Substitutions in a minibinder against a DUF432 domain-containing protein

A tyrosine on a strand of the target, a DUF432 domain-containing protein from Euryarchaeota, lay where two helices of a 77-residue minibinder met its surface. Around it were aliphatic side chains and loops carrying charged residues. Nothing here was measured, and every structure and every effect on binding is a prediction.

Target sequence: MFDIKKFGIEIEEDNGRYIYRRNGIEKVVFGKKIIFDLFPIVSSGISNYLQLKLRIPLVIAPGDKIKLEVTAPYDIEVRALKKKKWIPLETIYIQKEKYTLYGPVESGILCRYFESEIGKKEDTAILSLKIENQTKEWQEIKKIVFPAKFHLYCDKKIYYPPLDLVLNNLGLTVSKSEAVKGLREIERLIKDIGIQKKYTMVWGY

Starting binder sequence: DMALREALVLEYYVKKGKYTREEAIKILKQILKKFGMTYEQFERFVKSESGKKVEELSLEQVAKYFIQFFLALARAQ

Structure prediction before any mutation:
């Protein structure tokens, strides 16, 4: 899926150990027949929430349902395989690491921030959205906020789990749709806390 | 991270024009002290990243580097 050399990774085998080097980072992995590989993840670094700012807001008529694909970020986790167990070495941030707050300015939720657009784009994952406006008014959605702790899927391209978005008088509720059949889930090293079954954006969308 | 949150809040209010430069720098110093950092550490960071002294930057630029300062600290851990 990913070319290790493309990311400036150098690996030297030296008598029962491997020396991993990238951008001034140096790590030693002891063992024989160690395999290094790259895995797409949604980073769980400084925040546990993702805010997708839609470059073009979505306008949805009362009672309407729409389906679309938008871009979403992923990062790369470098792992070493030792004794049939993957060990994380480093996270490579493909998208610039930016943060914002969702909610009241002084008590809002810390979110990693990504400018999302309709369609597909190189070096981004594909997020399928199913959106229903259950209100009696035209609605505009400028951003989507949700806990970003889940496995990604792959089939030549990288996919988020599809999301259902429901607008009602409580706000915009984000939940995970059914898993997409035929896509291989990419296993994470750190147990997913799991996206909670749903998250409601009570502070606007 | 609480330090990053406070830096983001400061930037928000700076962009809204809530503070004079003197007021914003005072708040910035209070945040640094709260999280065990010194203003001199921030000054060195700004000089290293921008090539300029803090007083040579606009207040919005100072607030931006303040966020980057705490991001850099978080990554070092």
């Amino acid at each position: 899926m990913f070319d290790i050399k493309k990311f400036g990774i150098e690996i030297e085998e030296d008598n029962g150990r491997y020396i991993y080097r990238r951008n001034g980072i140096e790590k030693v992995v002891f063992g024989k027949k160690i395999i290094f590989d790259l895995f797409p993840i949604v980073s769980s670094g400084i925040s546990n929430y993702l805010q997708l700012k839609l470059r073009i807001p979505l306008v949805i008529a009362p009672g309407d349902k729409i389906k679309l694909e938008v871009t979403a970020p992923y990062d790369i986790e470098v792992r070493a395989l030792k004794k049939k167990k993957w060990i994380p070495l480093e996270t490579i941030y493909i998208q610039k690491e930016k943060y914002t707050l969702y909610g009241p300015v002084e008590s809002g939720i810390l979110c990693r921030y990504f400018e999302s657009e309709i369609g597909k784009k190189e070096d981004t994952a594909i997020l399928s959205l199913k959106i229903e406006n259950q209100t009696k008014e035209w609605q505009e959605i400028k951003k989507i906020v949700f806990p970003a702790k889940f496995h990604l899927y792959c089939d030549k391209k990288i996919y988020y789990p599809p999301l259902d978005l429901v607008l009602n008088n409580l706000g915009l509720t984000v939940s995970k749709s059914e898993a997409v059949k035929g896509l291989r889930e990419i296993e994470r090293l750190i147990k997913d806390i799991g996206i909670q079954k749903k998250y409601t954006m009570v502070w606007g969308y | 991270d609480m330090a990053l949150r406070e830096a983001l809040v400061l930037e928000y209010y700076v962009k809204k024009g809530k503070y004079t430069r003197e007021e914003a720098i005072k708040i910035l110093k209070q945040i640094l002290k709260k999280f065990g950092m010194t203003y001199e550490q921030f000054e060195r960071f700004v000089k290293s990243e921008s090539g300029k002294k803090v007083e040579e930057l606009s207040l919005e630029q100072v607030a931006k580097y303040f966020i980057q300062f705490f991001l850099a600290l978080a990554r070092a851990q």

The tyrosine was target Y99. From binder helix 1, L4 rested against it and against target I46 and L110, while L8 lay across target Y99 and L101. Binder R5 hydrogen-bonded to the backbone of target G108. On the same target loop, binder V9 touched V105 and E106, binder Y12 leaned on V105, and binder Y13 hydrogen-bonded to E106. From helix 4, L71 met target Y99, A74 met target I46, and R75 formed a salt bridge with target E97. Each mutant was made from and compared with the reference, meaning the best design so far, which at first was this one.

The D1I/R5F mutant was predicted to bind worse than the reference. Binder D1 had only grazed target L110, whereas R5 had supplied the hydrogen bond to target G108. Phenylalanine cannot donate that bond from its side chain, which is a plausible cause. However, the mutant could not be placed reliably on the target, and the two substitutions were not separated.

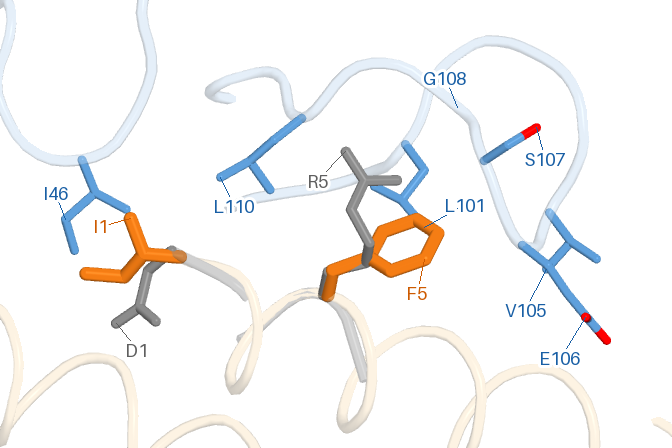
Binder R5F and D1I, laid onto the earlier design's pose, with old side chains in gray, new ones in orange and target residues, including I46, G108 and L110, in blue. Throughout, dashed lines are the polar contacts of just the one model drawn; the description keeps to bonds found in a majority of the models.

V9R/M37S scored about level with the reference and was not kept. Binder R9 lay against target V105 and E106 as valine had, probably using the aliphatic part of its side chain, and its positive charge brought no evident benefit beside the glutamate. Position 37, in a binder loop, had no lasting contact with the target in either form.

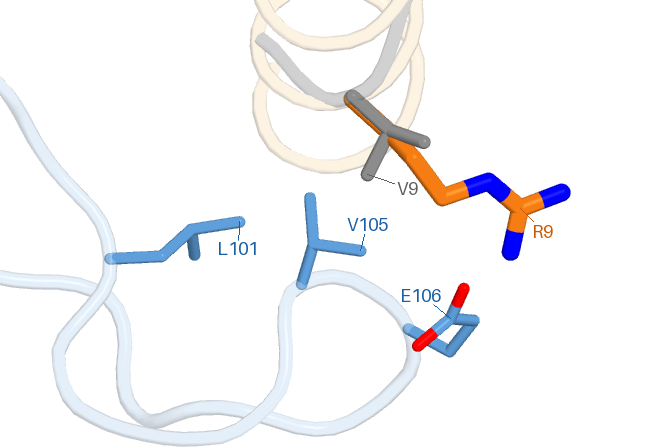
Binder V9R beside target L101, V105 and E106.

On its own, L8F was inferior by the score. The leucine had fitted against the target strand at Y99 and L101, and with phenylalanine no dependable binding mode emerged. Both residues are hydrophobic, so the result suggested that shape mattered here and that a rigid ring fitted less well.

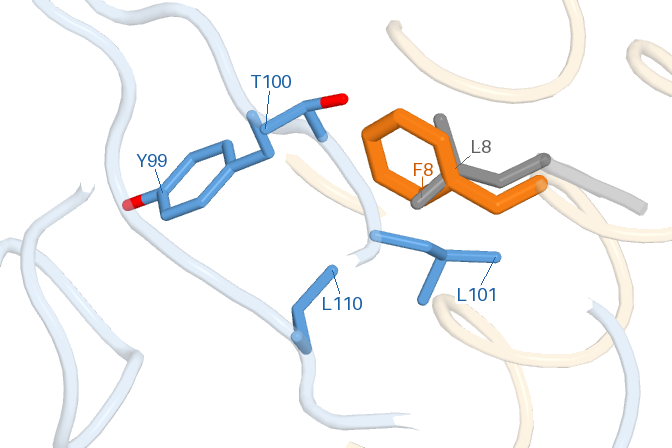
Binder L8F with target Y99, T100, L101 and L110.

For L8M/R75S, the prediction was worse binding. Methionine replaced the branched leucine on target Y99 and L101 with a flexible chain, and serine removed the charge that had paired with target E97. The mutant's placement was uncertain, and either loss could have been responsible.

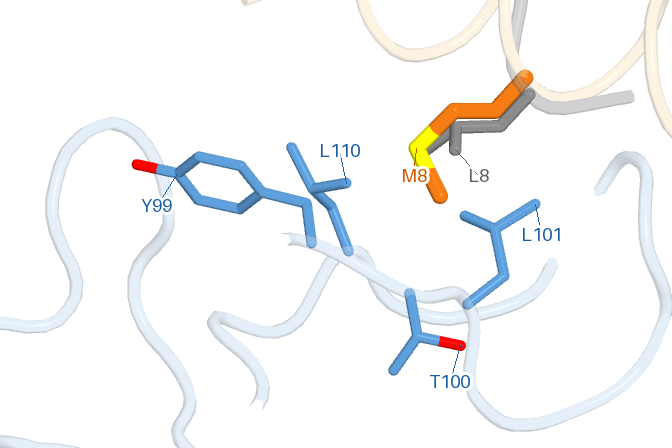
Binder L8M near target Y99, T100, L101 and L110.

L8Y/R75H was predicted to bind far worse, and it gave no trustworthy complex. Tyrosine brought bulk and a hydroxyl to the leucine's place on the target strand, while histidine, shorter than arginine and mostly neutral, was unlikely to maintain the salt bridge to target E97. The share of each remained unknown.

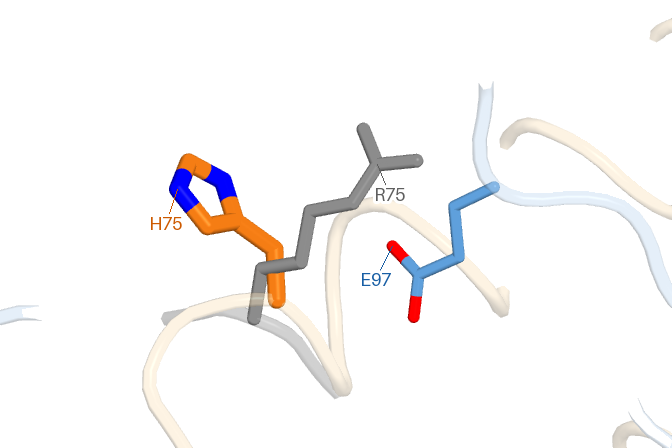
Binder R75H, laid onto the earlier design's pose, opposite target E97.

The single substitution R5L was far inferior by the score. Its bound arrangement was unresolved, but the loss could be assigned to binder position 5. Arginine has the length and the donor groups to reach a backbone carbonyl, and leucine has neither, so the hydrogen bond to target G108 appeared to be an important anchor.

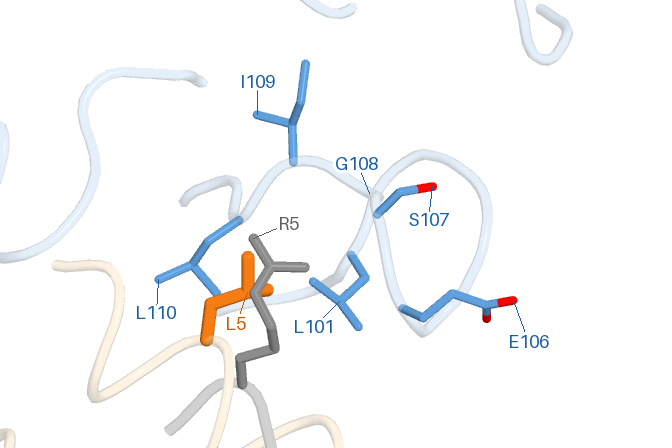
Binder R5L beside target L101, S107, G108 and L110.

With V9W/L71E, predicted binding was far worse. Binder V9 had sat against target V105 and E106, and L71 against target Y99, but no reliable contacts could be read for their replacements. Tryptophan may have crowded the loop, or glutamate may have been costly to bury against the tyrosine and near the like charge of target E97.

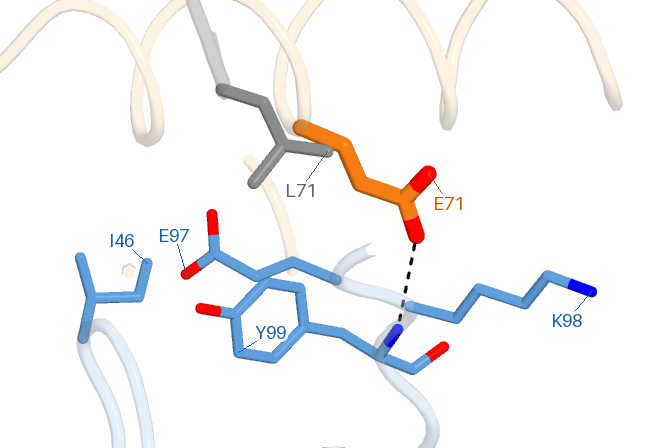
Binder L71E with target I46, E97, K98 and Y99.

D1S/Q68D was predicted to bind better and became the reference. Binder S1 only brushed target L110, as the aspartate had, and position 68 on helix 4 made no persistent target contact before or after. The pair moved a negative charge from the binder's N-terminus to helix 4, but the contacts did not explain the gain.

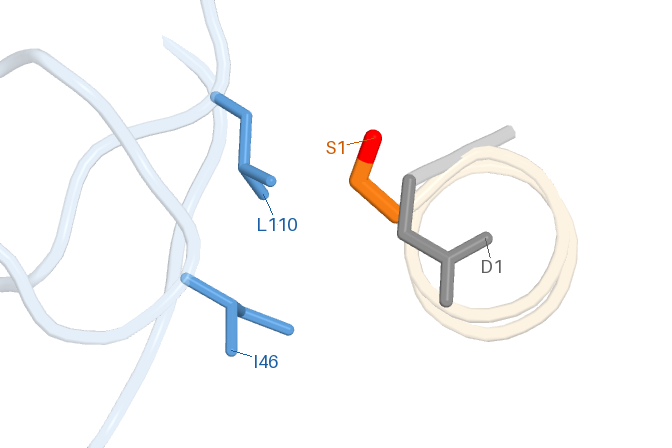
Binder D1S near target I46 and L110.

Against this new reference, L8Y/L71Y was far inferior by the score. Binder L8 had covered target Y99, T100 and L101, and L71 had also met Y99. The mutant found no well-defined position, perhaps because two larger, more polar rings could not settle around the target tyrosine as the leucines had.

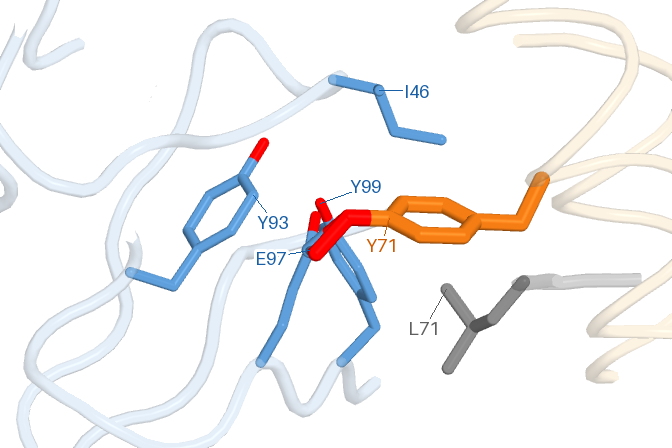
Binder L71Y among target I46, Y93, E97 and Y99.

L71V alone was superior by the score and was carried forward with D1S/Q68D. Valine kept the contact with target Y99 and added one with E97, and binder R75 now also lay against E97, its salt-bridge partner. The shorter hydrophobic side chain may have let helix 4 sit more snugly against that target loop.

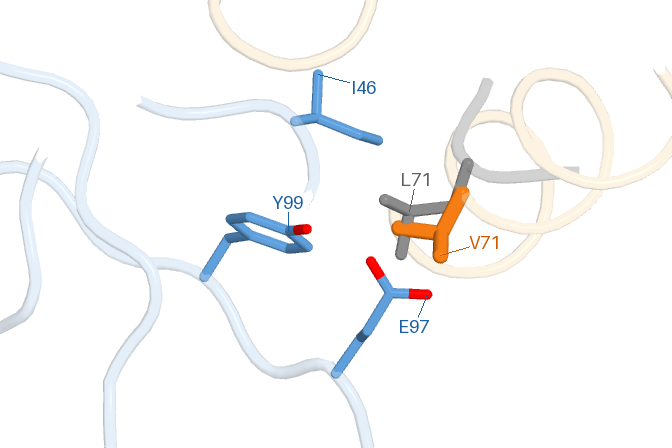
Binder L71V with target I46, E97 and Y99.

The L4F/L8A mutant was predicted to bind far worse. In the reference, binder L4 touched target Y99 and L110, and L8 spanned target Y99 to L101. Alanine probably left that strand poorly covered, and a larger ring one helical turn away may have failed to compensate or added a clash. The modelled complex was too uncertain to tell.

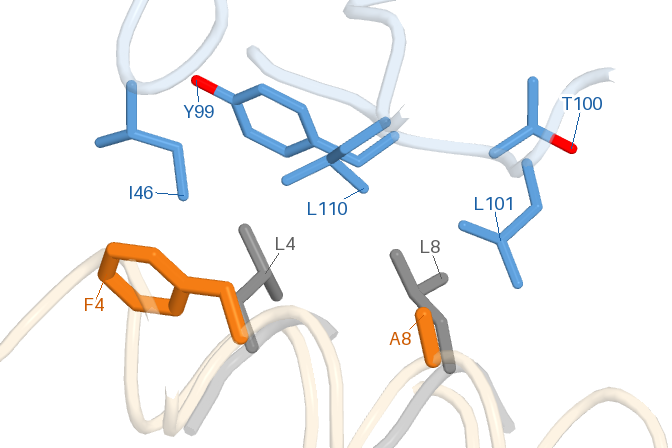
Binder L8A and L4F with target I46, Y99, L101 and L110.

R5M/L8V came out far inferior by the score, with no settled placement. Methionine kept much of arginine's length but could not donate the hydrogen bond to target G108, and valine had less reach than leucine toward target Y99, T100 and L101. Given the result for R5L, the change at position 5 might have been enough, so the cost of valine was unclear.

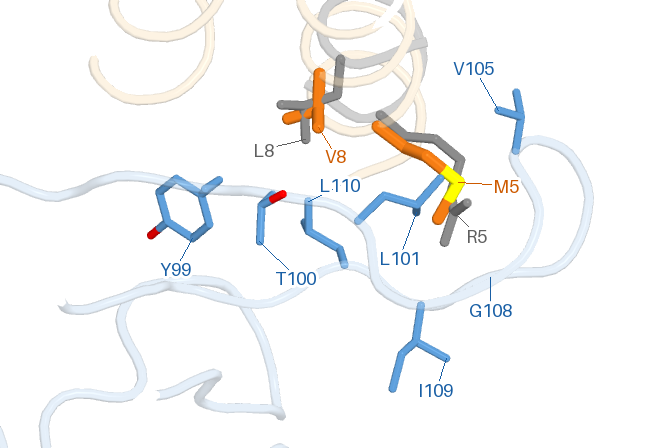
Binder L8V and R5M near target Y99, L101, G108 and L110.

Far worse binding was predicted for R5V/L8F. Valine removed the donor to the target G108 backbone, and phenylalanine repeated a substitution on the target strand that had been unfavorable alone. No credible pose was available, but the larger drop was consistent with harm at both positions.

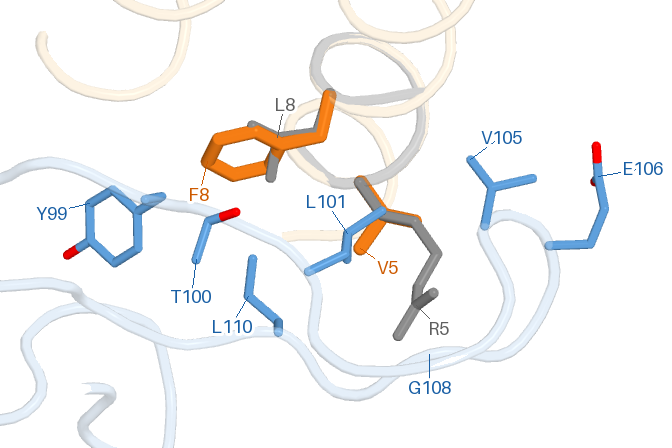
Binder L8F and R5V, laid onto the earlier design's pose, with target Y99, L101, G108 and L110.

V9I/I67S was predicted to bind better, and both substitutions entered the reference. Binder V9 had by then been touching only target V105, whereas isoleucine, one carbon larger, reached both V105 and E106. Binder position 67 had no stable target contact as either residue, but its neighbor D68 gained a salt bridge with target K98. The benefit could have come from fuller packing on the loop, from a small adjustment of helix 4, or from both.

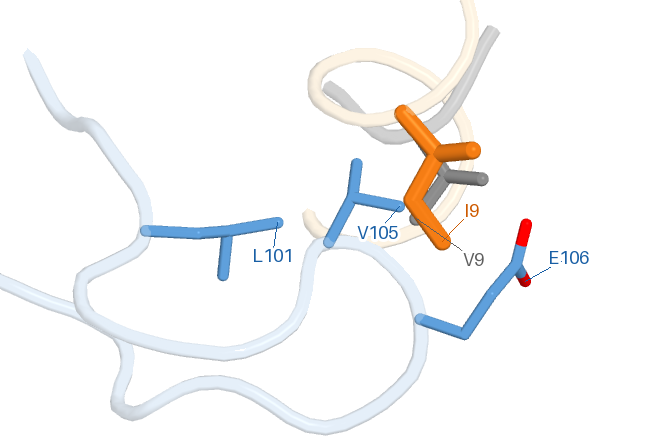
Binder V9I beside target L101, V105 and E106.

By the score, I9L/A74Y was far inferior to that reference. Binder L9 kept target V105 but exchanged E106 for L101, and the hydrogen bond from binder Y13 to target E106 disappeared. Binder Y74 still met target I46, as alanine had. The different branching of leucine may have loosened the hold on the loop, or the bulky tyrosine may have shifted the whole binder.

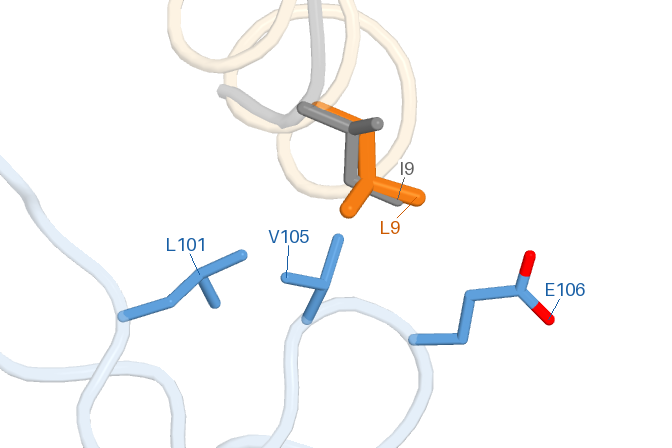
Binder I9L with target L101, V105 and E106.

L8Y/Y12M was predicted to bind far worse and could not be positioned with any certainty. It replaced both the leucine on target Y99, T100 and L101 and the ring on target V105. Every mutant containing L8Y had fared very poorly, which cast suspicion on that substitution, although it was never tested alone.

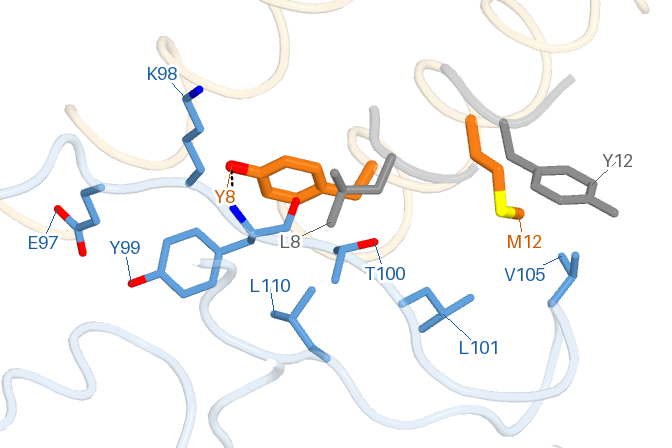
Binder L8Y and Y12M near target Y99, T100, L101 and V105.

The best design overall carried D1S/V9I/I67S/Q68D/L71V and was predicted to bind far better than the starting design.

Final binder sequence: SMALREALILEYYVKKGKYTREEAIKILKQILKKFGMTYEQFERFVKSESGKKVEELSLEQVAKYFSDFFVALARAQ

Its interface was modelled with confidence. Helix 1 ran across the target strand and the loop from V105 to G108, with binder Y13 touching V105 as well as bonding to E106. On helix 4, D68 formed salt bridges with target K96 and K98, and R75 lay against target Y93 while pairing with E97.

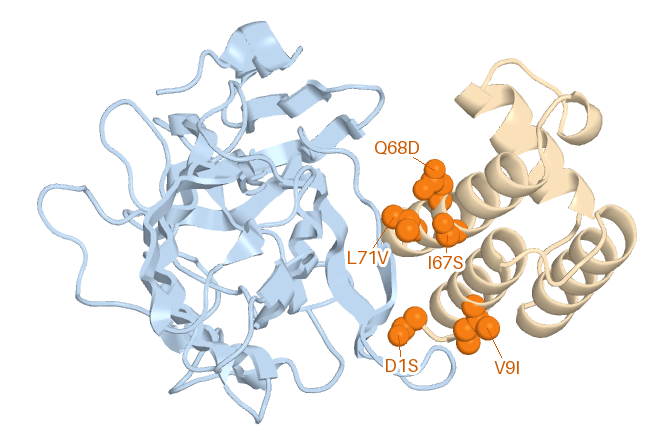
The whole final complex, with the target in pale blue, the binder in pale orange and the side chains that differ from the start as orange spheres.

For this target, the predictions favored aliphatic side chains fitted around Y99, with leucines at binder positions 4 and 8 and a compact valine at 71. They also favored arginine at binder position 5 as a long donor to the target G108 backbone. Single substitutions supported the choices at 5, 8 and 71, while the rest depended on paired changes or modelled contacts. The target's V105 and E106 were best served by binder I9, Y12 and Y13, and its I46 by a small alanine at 74. Its K96, E97 and K98 were matched by opposite charges, aspartate at binder position 68 and arginine at 75.

The changes to avoid were, most clearly, a hydrophobic residue at binder position 5 and an aromatic ring at 8, where no replacement for leucine appeared in a successful mutant. With less certainty, the predictions also argued against glutamate or tyrosine at 71, large rings at 4, 9 or 74, and giving up the arginine that paired with target E97.